# Reading an acidic surface: a helical binder for a DUF4332 domain

How do you grip a protein surface that is rich in acids but also has nonpolar spots and exposed backbone? Positive side chains can answer the acids, yet each one must also fit its surroundings. The target is a DUF4332 domain-containing protein from Thermoplasmatales archaeon SW_10_69_26, and the binder is a chain of 81 residues folded into four helices. Structures and outcomes alike are computed; no laboratory measurement stands behind any verdict here.

Target sequence: MELEDIKGVGASAATKLRDTGIETVEELVEIDMRGRSIDGLSRDHVDKLRNNARRLLEAQETGDLTLVDGLGPSAAEKLNAHGVESIEDLIDLDLRSEDVEGLSTENLQKLKRNAEYLVPDHG

Starting binder sequence: SRAALRAMSPEERRAAQQRIYERVEAAVRELEAMSPEEAKRNLERFRALRRQLRMEAWNGGSTERIKEARKRFRLLLVAIQ

Here is the predicted structure of the unmutated complex.
């Protein structure tokens, strides 16, 4: 898992993070920002990237479906009943041959897009 | 300073993907070889294994054949429960 896997971290931001000595997603989340700055990135921008990094790590560690925008406990329960227990399962759900009771195809497509946006290397 | 974690080389990534594929396929084959009653008795073991392999697949990157194997694994478990 690379810095570029974080939503909002392109080549430019990744370079600036690496130049500061931040080389991993875990390091970006864990770094103590008190009295520190990252050259070329505003504090608000860094805070957003750190939040995205936390969400990515949590998604990796748990696979928690409710981390996906628009995916609440009711939708998660319906997905779980179809054996979809993780974000990866949702991304890989084959809507040509599978449906999920209680969720429309349109809802599933939106949820899949949101999941792919959260973890782009798996979309 | 902390030792930097390095990105996986292309060869290391391919080897990790092959190991993950083989483990998912082996789990699927083991589960397919069981009677329905035996599969039910082992259901929680396979659910736990699928969760473990999810994390490994995340780290190594998912190929189309890994995705297909994981889909078969998921659908087998749904059919048993």
């Amino acid at each position: 898992m690379e810095l570029e896997d974080i939503k909002g971290v392109g080549a430019s931001a990744a370079t600036k993070l690496r130049d500061t000595g931040i080389e991993t997603v875990e390091e970006l989340v864990e770094i103590d920002m008190r009295g520190r700055s990252i050259d070329g990135l505003s504090r608000d921008h860094v805070d957003k990237l750190r939040n995205n990094a936390r969400r990515l790590l949590e998604a990796q560690e748990t696979g928690d479906l409710t981390l996906v925008d628009g995916l609440g406990p009711s939708a998660a329960e319906k997905l779980n009943a179809h054996g979809v227990e993780s974000i990866e399962d949702l991304i890989d759900l084959d809507l040509r041959s599978e449906d999920v009771e209680g969720l429309s195809t349109e809802n599933l497509q939106k949820l899949k897009r949101n999941a792919e946006y959260l973890v782009p290397d798996h979309g | 300073s902390r030792a930097a974690l390095r990105a996986m080389s292309p060869e290391e990534r391919r080897a990790a993907q092959q190991r993950i594929y083989e483990r998912v396929e082996a789990a699927v084959r083991e589960l397919e070889a069981m009677s329905p009653e035996e599969a039910k008795r082992n259901l929680e073991r396979f659910r736990a294994l699928r969760r473990q392999l999810r994390m490994e697949a995340w780290n190594g990157g998912s190929t189309e054949r890994i995705k297909e194997a994981r889909k078969r694994f998921r659908l087998l478990l749904v059919a048993i429960q």

The target's acids include Glu61, Glu85, Glu88, Asp89, Asp92 and Glu98. The binder's helices 3 and 4 face many of them with arginines and lysines, while its Trp58 packs against the target's Gln60, Glu88, Val119 and His122. Each design below changes the template, the best design so far. A design predicted to be better becomes the new template; otherwise the template stands.

## Arg74Glu

Arg74, on binder helix 4, packs against the target's Gly83, Val84 and Asp89 and forms a salt bridge with Glu98. How does the Arg74Glu design compare with the template in predicted affinity?

It falls far short. The new side chain has no reliable modelled position, but a negative charge placed near Asp89 and Glu98 probably meets repulsion where there was attraction.

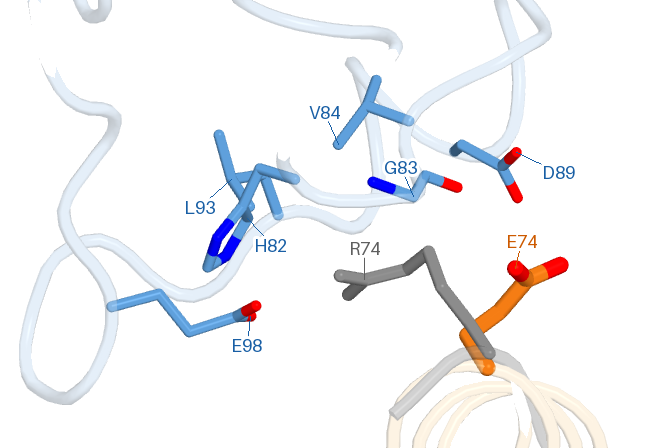
Arg74Glu laid onto the earlier design's pose, with the old side chain gray, the new one orange, and target residues His82, Gly83, Val84, Asp89, Leu93 and Glu98 blue. These views use one predicted model apiece and draw its polar contacts as dashes; the text goes by what most predictions agree on, which may be fewer bonds.

## Ala7Met/Arg74Lys

Ala7, on helix 1, makes only slight contact with the target's Glu2. Arg74 has the packing and salt bridge just described, and lysine would keep its positive charge. Is this pair predicted to improve on the template?

No, it is a step backward. Neither new side chain is placed with confidence, so the contacts don't explain the loss, and the pair cannot show which mutation is responsible.

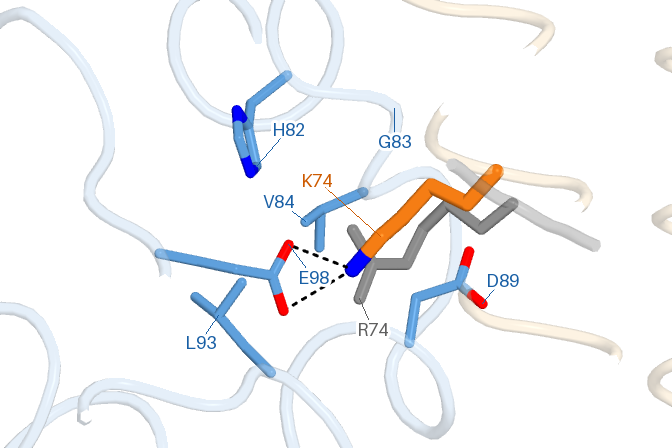
Arg74Lys beside target residues His82, Gly83, Val84, Asp89, Leu93 and Glu98.

## Arg54Pro/Arg70Leu

Arg54, on helix 3, hydrogen-bonds to the backbone of the target's Gln60 and pairs with Glu88. Arg70, on helix 4, forms salt bridges with Asp89 and Asp92. What is the likely impact of changing both?

Negative, by the prediction. The new contacts are unresolved. One plausible reason is that two positive charges facing acids disappear together, though their shares can't be separated.

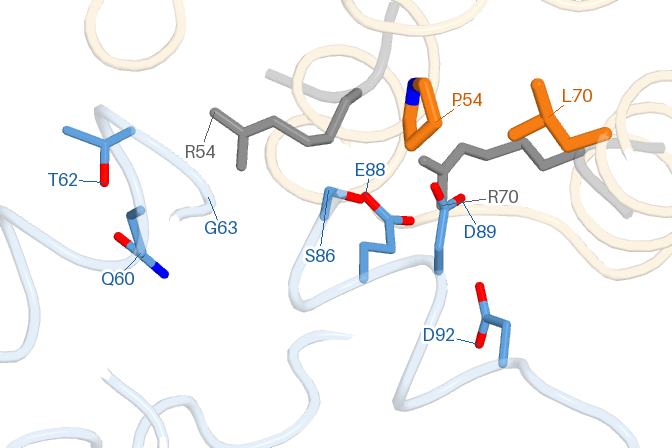
Arg54Pro and Arg70Leu near target residues Gln60, Thr62, Gly63, Ser86, Glu88, Asp89 and Asp92.

## Arg54Tyr

Here Arg54 changes alone, putting its hydrogen bond to the Gln60 backbone and its salt bridge with Glu88 at stake. Where does the tyrosine design stand relative to the template in predicted binding?

Far behind. The model doesn't settle on a position for Tyr54. A bulky aromatic ring may simply be a poor fit at this polar, acidic spot.

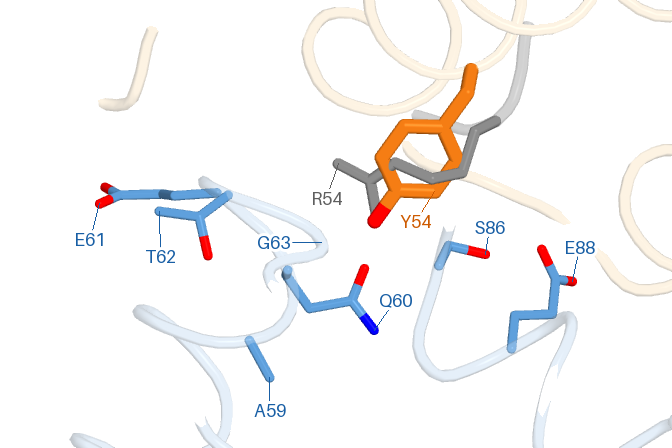
Arg54Tyr near target residues Ala59, Gln60, Glu61, Thr62, Gly63, Ser86 and Glu88.

## Arg74Gln

Glutamine is polar but uncharged. It replaces the Arg74 that packs on the target's Gly83, Val84 and Asp89 and pairs with Glu98. How does this design compare with the template in predicted affinity?

It falls well short, by a large margin. Gln74's contacts are uncertain, but it cannot form the salt bridge with Glu98, which likely contributes to the loss.

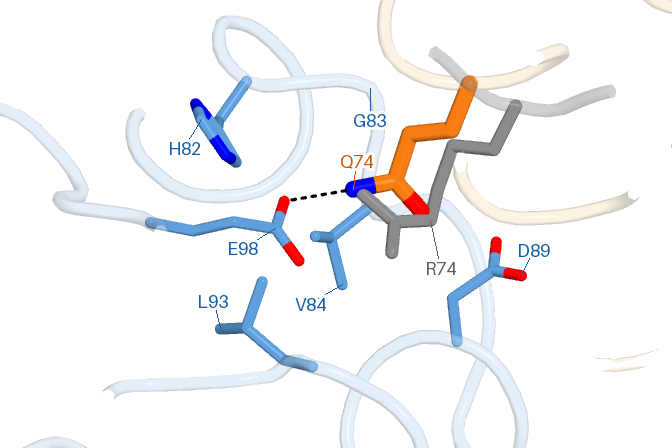
Arg74Gln near target residues His82, Gly83, Val84, Asp89, Leu93 and Glu98.

## Arg54Tyr/Arg74Glu

This design combines two mutations. Arg54 contacts the target's Gln60 backbone and Glu88; Arg74 contacts Gly83, Val84, Asp89 and Glu98. Is the combination predicted to be an improvement?

No, it is a large step backward. Neither replacement has a dependable pose. The result agrees with the loss predicted for each mutation alone, and the reversed charge at 74 again probably faces repulsion.

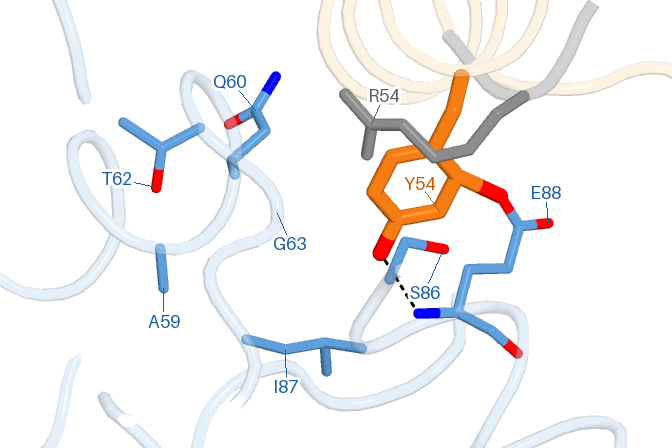
Arg54Tyr, from the design that also carries Arg74Glu, near target residues Ala59, Gln60, Thr62, Gly63, Ser86, Ile87 and Glu88.

## Met55Leu

Met55, on helix 3, lightly touches the target's Gln60 and Glu61. Leucine is also nonpolar, but branched and without sulfur. What is the likely impact on binding?

Positive, according to the prediction, and Leu55 joins the template. Its own contacts stay just as light. Elsewhere, the binder's Arg51 gains a salt bridge with Glu85, and Arg54 now packs on Ser86. Leucine may favor this arrangement indirectly, but the contacts don't show how.

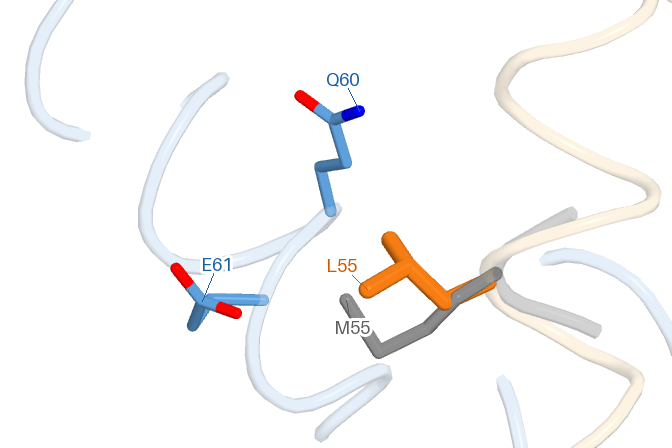
Met55Leu near target residues Gln60 and Glu61.

## Arg54Glu

In the new template, Arg54 hydrogen-bonds to the backbone of the target's Gln60 and Glu61, packs on Ser86 and Glu88, and pairs with Glu88. Where does a glutamate at 54 leave the design in predicted binding?

Far behind the template. Glu54 hydrogen-bonds to Ser86 but sits close to Glu88 and Asp89, where like charges likely repel. The binder's Arg50 gains contacts with Gly83 and Glu85, and Arg70 packs on Glu88, while Arg51 loses its salt bridge with Glu85.

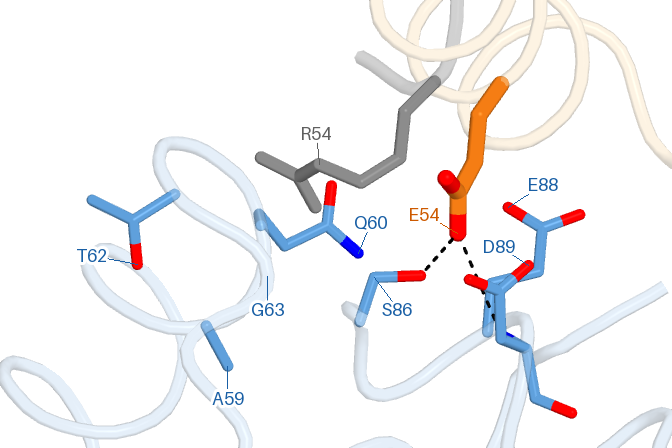
Arg54Glu near target residues Ala59, Gln60, Thr62, Gly63, Ser86, Glu88 and Asp89.

## Asn59His/Gly60Tyr

At the end of helix 3, Asn59 hydrogen-bonds to the target's Gln60, while Gly60 has no lasting target contact. How does the double mutant compare with the template in predicted affinity?

It falls short. Neither His59 nor Tyr60 makes a steady contact, and the whole pose shifts. Trp58 exchanges its packing on Glu88 and Val119 for Glu61, and that lost nonpolar contact with Val119 may matter. The pair doesn't reveal which mutation drives the shift.

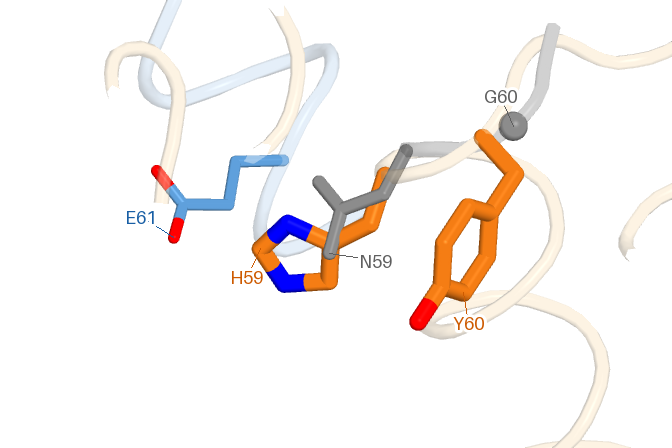
Asn59His and Gly60Tyr, with the old binder laid onto the new pose, near target residue Glu61.

## Ala7Ser/Arg70Ala

Ala7 now has no steady target contact, while Arg70 forms a salt bridge with the target's Asp89. Is trading them for serine and alanine predicted to help?

No, it is a large step backward. The new residues' contacts can't be read with confidence. Alanine has no charge to offer Asp89, a likely part of the cost, although Ser7 changes at the same time.

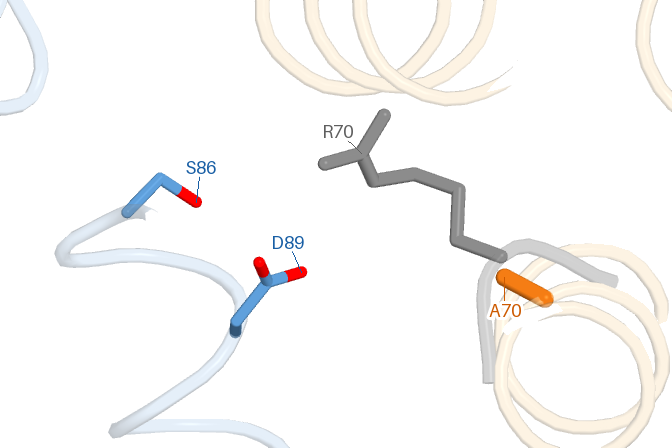
Arg70Ala near target residues Ser86 and Asp89.

## Arg47Tyr/Arg54Val

Arg47, on helix 3, brushes the target's Glu85. Arg54 holds the Gln60 and Glu61 backbone, packs on Ser86 and Glu88, and pairs with Glu88. What is the likely impact of replacing both arginines?

Strongly negative, the prediction says. The modelled poses are too uncertain to interpret in detail. Uncharged, nonpolar valine is probably a poor partner for Glu88, but Tyr47 may contribute too.

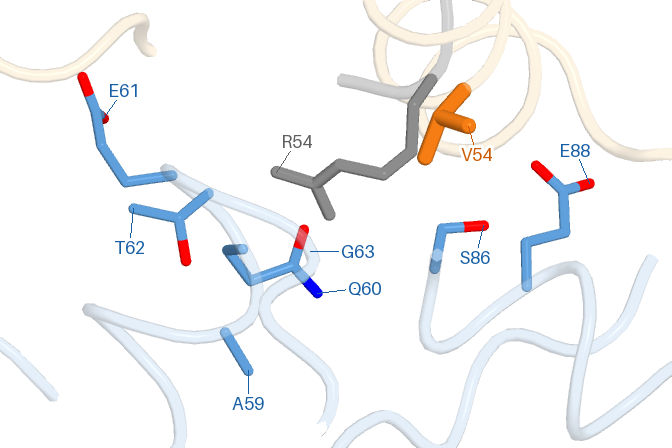
Arg54Val near target residues Ala59, Gln60, Glu61, Thr62, Gly63, Ser86 and Glu88.

## Val28Ile/Leu55Met

Val28, on helix 2, has no steady target contact. Leu55 lightly touches the target's Gln60 and Glu61, and here it returns to methionine. Where does this design stand against the template?

Behind it, by the prediction. Met55 touches only Gln60, Arg51 loses its salt bridge with Glu85, and Arg54 loses its bond to the Glu61 backbone. Arg50 gains contacts with Gly83 and Glu85. The loss fits the earlier preference for leucine at 55, but Ile28 could share in it.

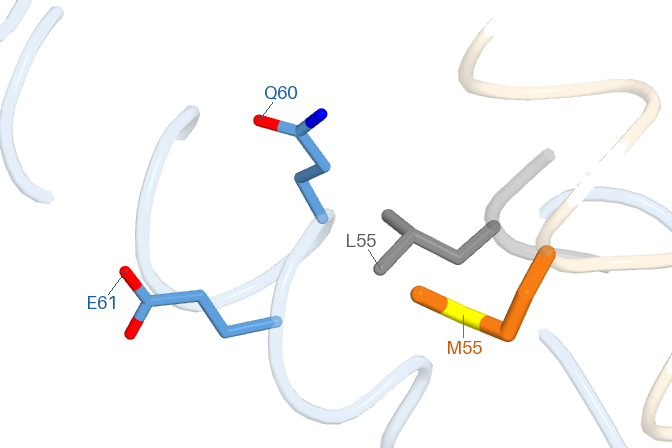
Leu55Met near target residues Gln60 and Glu61.

## Arg13Gln/Leu75Val

Arg13, on helix 2, has no lasting target contact; Leu75, on helix 4, grazes the target's His82 and Glu98. How does changing both compare with the template in predicted affinity?

It falls far short. Gln13 also lacks a steady contact, and the smaller Val75 loses the light touch Leu75 had. So small a change at the interface doesn't explain so large a loss.

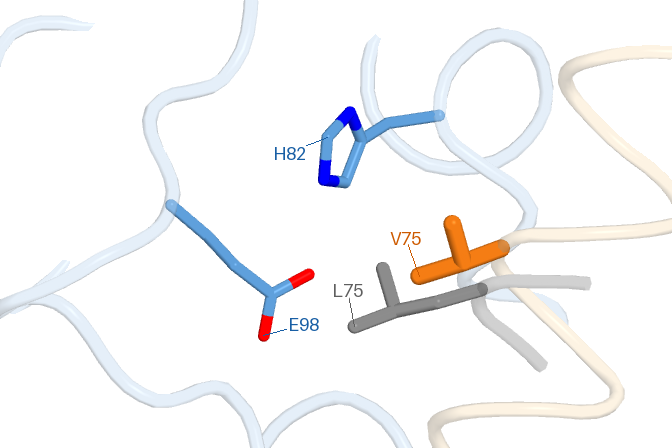
Leu75Val near target residues His82 and Glu98.

## Arg54Tyr/Gln81Val

Arg54 keeps its contacts with the target's Gln60, Glu61, Ser86 and Glu88. Gln81, at the binder's end, hydrogen-bonds to the backbone of the target's Ala81. Is this pair predicted to improve on the template?

No, it is a large step backward. Neither new side chain settles into a trustworthy position. Tyrosine's bulk may again suit position 54 poorly, while valine's side chain cannot replace Gln81's hydrogen bond.

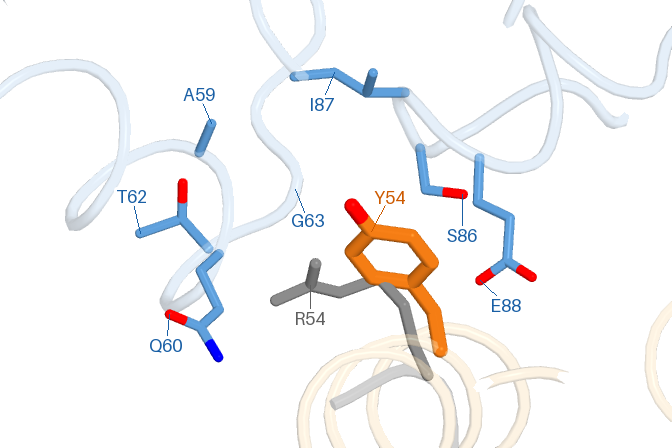
Arg54Tyr, from the design that also carries Gln81Val, near target residues Ala59, Gln60, Thr62, Gly63, Ser86, Ile87 and Glu88.

## Arg54Thr/Gly60Tyr

Threonine is small and polar. It would replace Arg54 and its bonds to the Gln60 and Glu61 backbone, its packing on Ser86 and its salt bridge with Glu88. Gly60 has no steady target contact. What is the likely impact?

Positive, by the prediction, so both mutations enter the template. Thr54 only grazes Ser86 and Glu88, and Tyr60 lightly meets His122. Meanwhile, Arg13 reaches the His122 backbone, Arg51 packs on Glu85, and Leu55 packs on Thr62. These new contacts may repay what Arg54 gave up, but the pair leaves credit undivided.

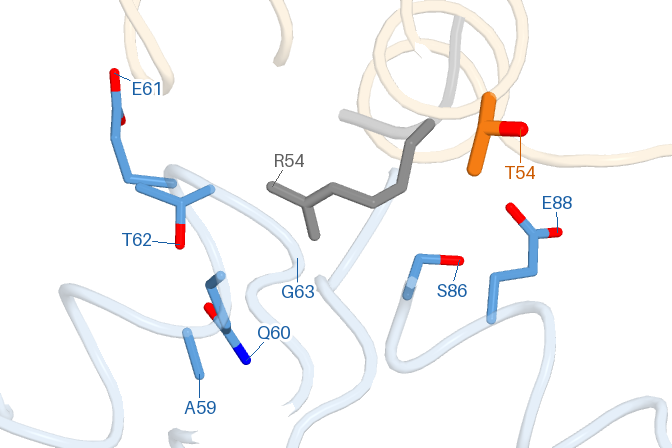
Arg54Thr near target residues Ala59, Gln60, Glu61, Thr62, Gly63, Ser86 and Glu88.

## Val24Ile/Thr54Arg

Val24, on helix 2, has no steady target contact, and Thr54 lightly touches the target's Ser86 and Glu88. This design restores arginine at 54. Where does it stand in predicted binding?

Behind the template. Arg54 regains its backbone bonds, packing and salt bridge, and Arg2 and Arg6 find new contacts around Glu26, Met1 and Thr24. But Arg13 loses the His122 backbone, Arg51 its packing on Glu85, and Leu55 its packing on Thr62. Those losses may outweigh the gains, though Ile24 clouds the comparison.

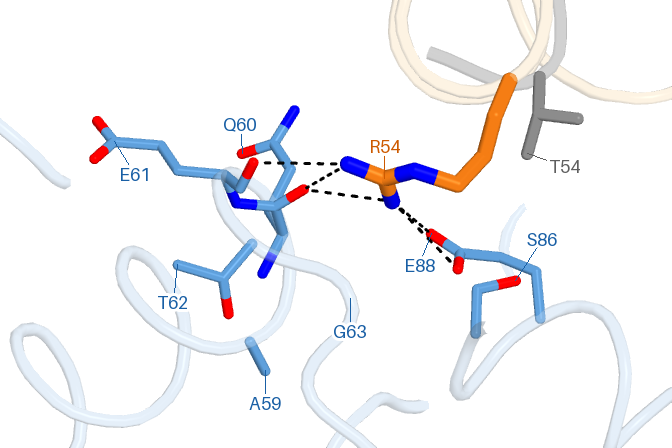
Thr54Arg, with the old binder laid onto the new pose, near target residues Ala59, Gln60, Glu61, Thr62, Gly63, Ser86 and Glu88.

## Leu5Trp/Asn59His

Leu5, on helix 1, has no steady target contact. Asn59 lightly touches the target's Gln60, Glu61 and His122. How does a design with two larger aromatic residues here compare with the template in predicted affinity?

It outperforms the template and replaces it. Trp5 packs on Gln60 and Pro120 and hydrogen-bonds to Glu61. His59's side chain bonds to the backbone of Gln60 and Glu61, while its own backbone bonds to His122. Arg6 also reaches Gln60, and Trp58 packs on Ile91. Added aromatic surface and polar contacts likely help together; neither mutation is isolated.

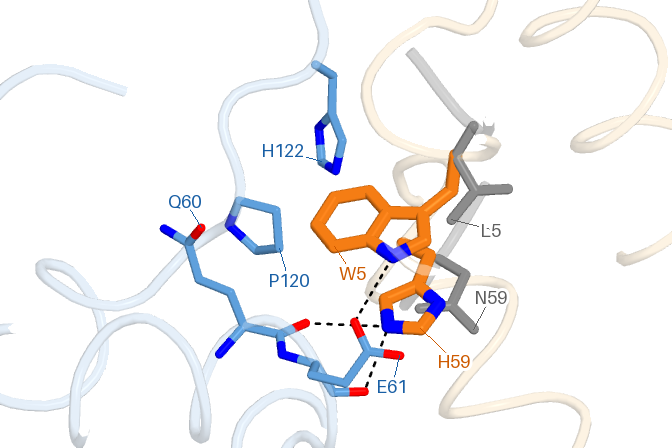
Asn59His and Leu5Trp near target residues Gln60, Glu61, Pro120 and His122.

## Arg2Leu/Trp5Thr

Arg2, on helix 1, packs on the target's Glu61 and forms a salt bridge with it. Trp5 packs on Gln60 and Pro120 and hydrogen-bonds to Glu61. Is replacing both predicted to help?

No, it is a large step backward. Leu2 only grazes Glu61, and Thr5 finds no steady contact. Arg6 loses Gln60, and Arg13 loses His122. Removing a charge and a broad aromatic surface together probably weakens this edge, but their shares remain unknown.

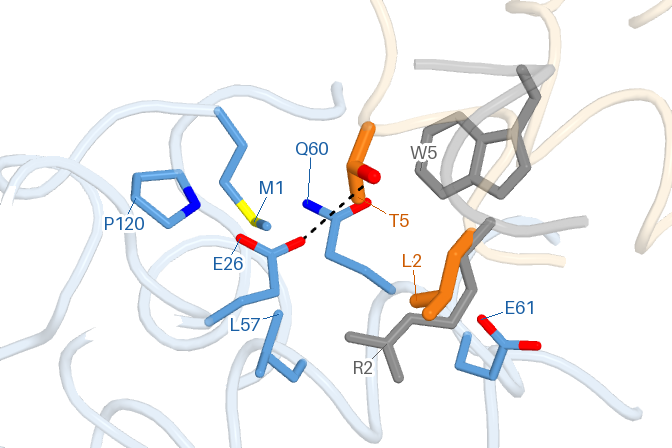
Arg2Leu and Trp5Thr near target residues Met1, Glu26, Leu57, Gln60, Glu61 and Pro120.

## The best design and what this target wants

The best design overall is the one that introduced Leu5Trp/Asn59His, which also carries Arg54Thr, Met55Leu and Gly60Tyr. It is predicted to be far better than the starting binder.

Final binder sequence: SRAAWRAMSPEERRAAQQRIYERVEAAVRELEAMSPEEAKRNLERFRALRRQLTLEAWHYGSTERIKEARKRFRLLLVAIQ

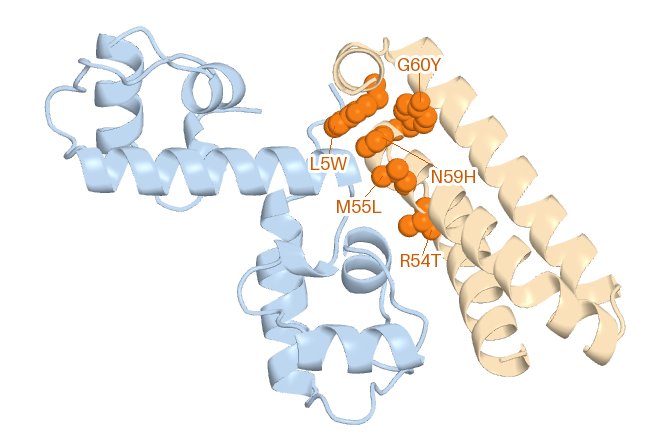
The whole final complex, with the target pale blue, the binder pale orange, and side chains that differ from the start shown as orange spheres.

The predictions favor a positive rim around an aromatic center. Arg74 is the clearest case: glutamate and glutamine each lose heavily alone, and lysine loses alongside Ala7Met, so charge alone may not be enough. Arg70 also looks worth keeping beside Glu88, Asp89 and Asp92, though both its replacements were tested in pairs. Arg50, Arg51, Lys67 and Lys71 contact acids too, but were never varied.

At the center, Trp58 spans Gln60, Ile91, Leu118, Val119 and Pro120; it too is untested. Trp5 and His59 extend this grip, with Arg2 beside them on Glu61. Leucine is favored over methionine at 55.

Position 54 is a warning against counting contacts. Arginine makes more of them, yet small, polar threonine is favored when it arrives with Tyr60. Tyrosine and glutamate are predicted to be poor there, and proline and valine also lose, though in company. Above all, avoid placing negative charge against this acidic face, and expect a mutation's value to depend on its partners.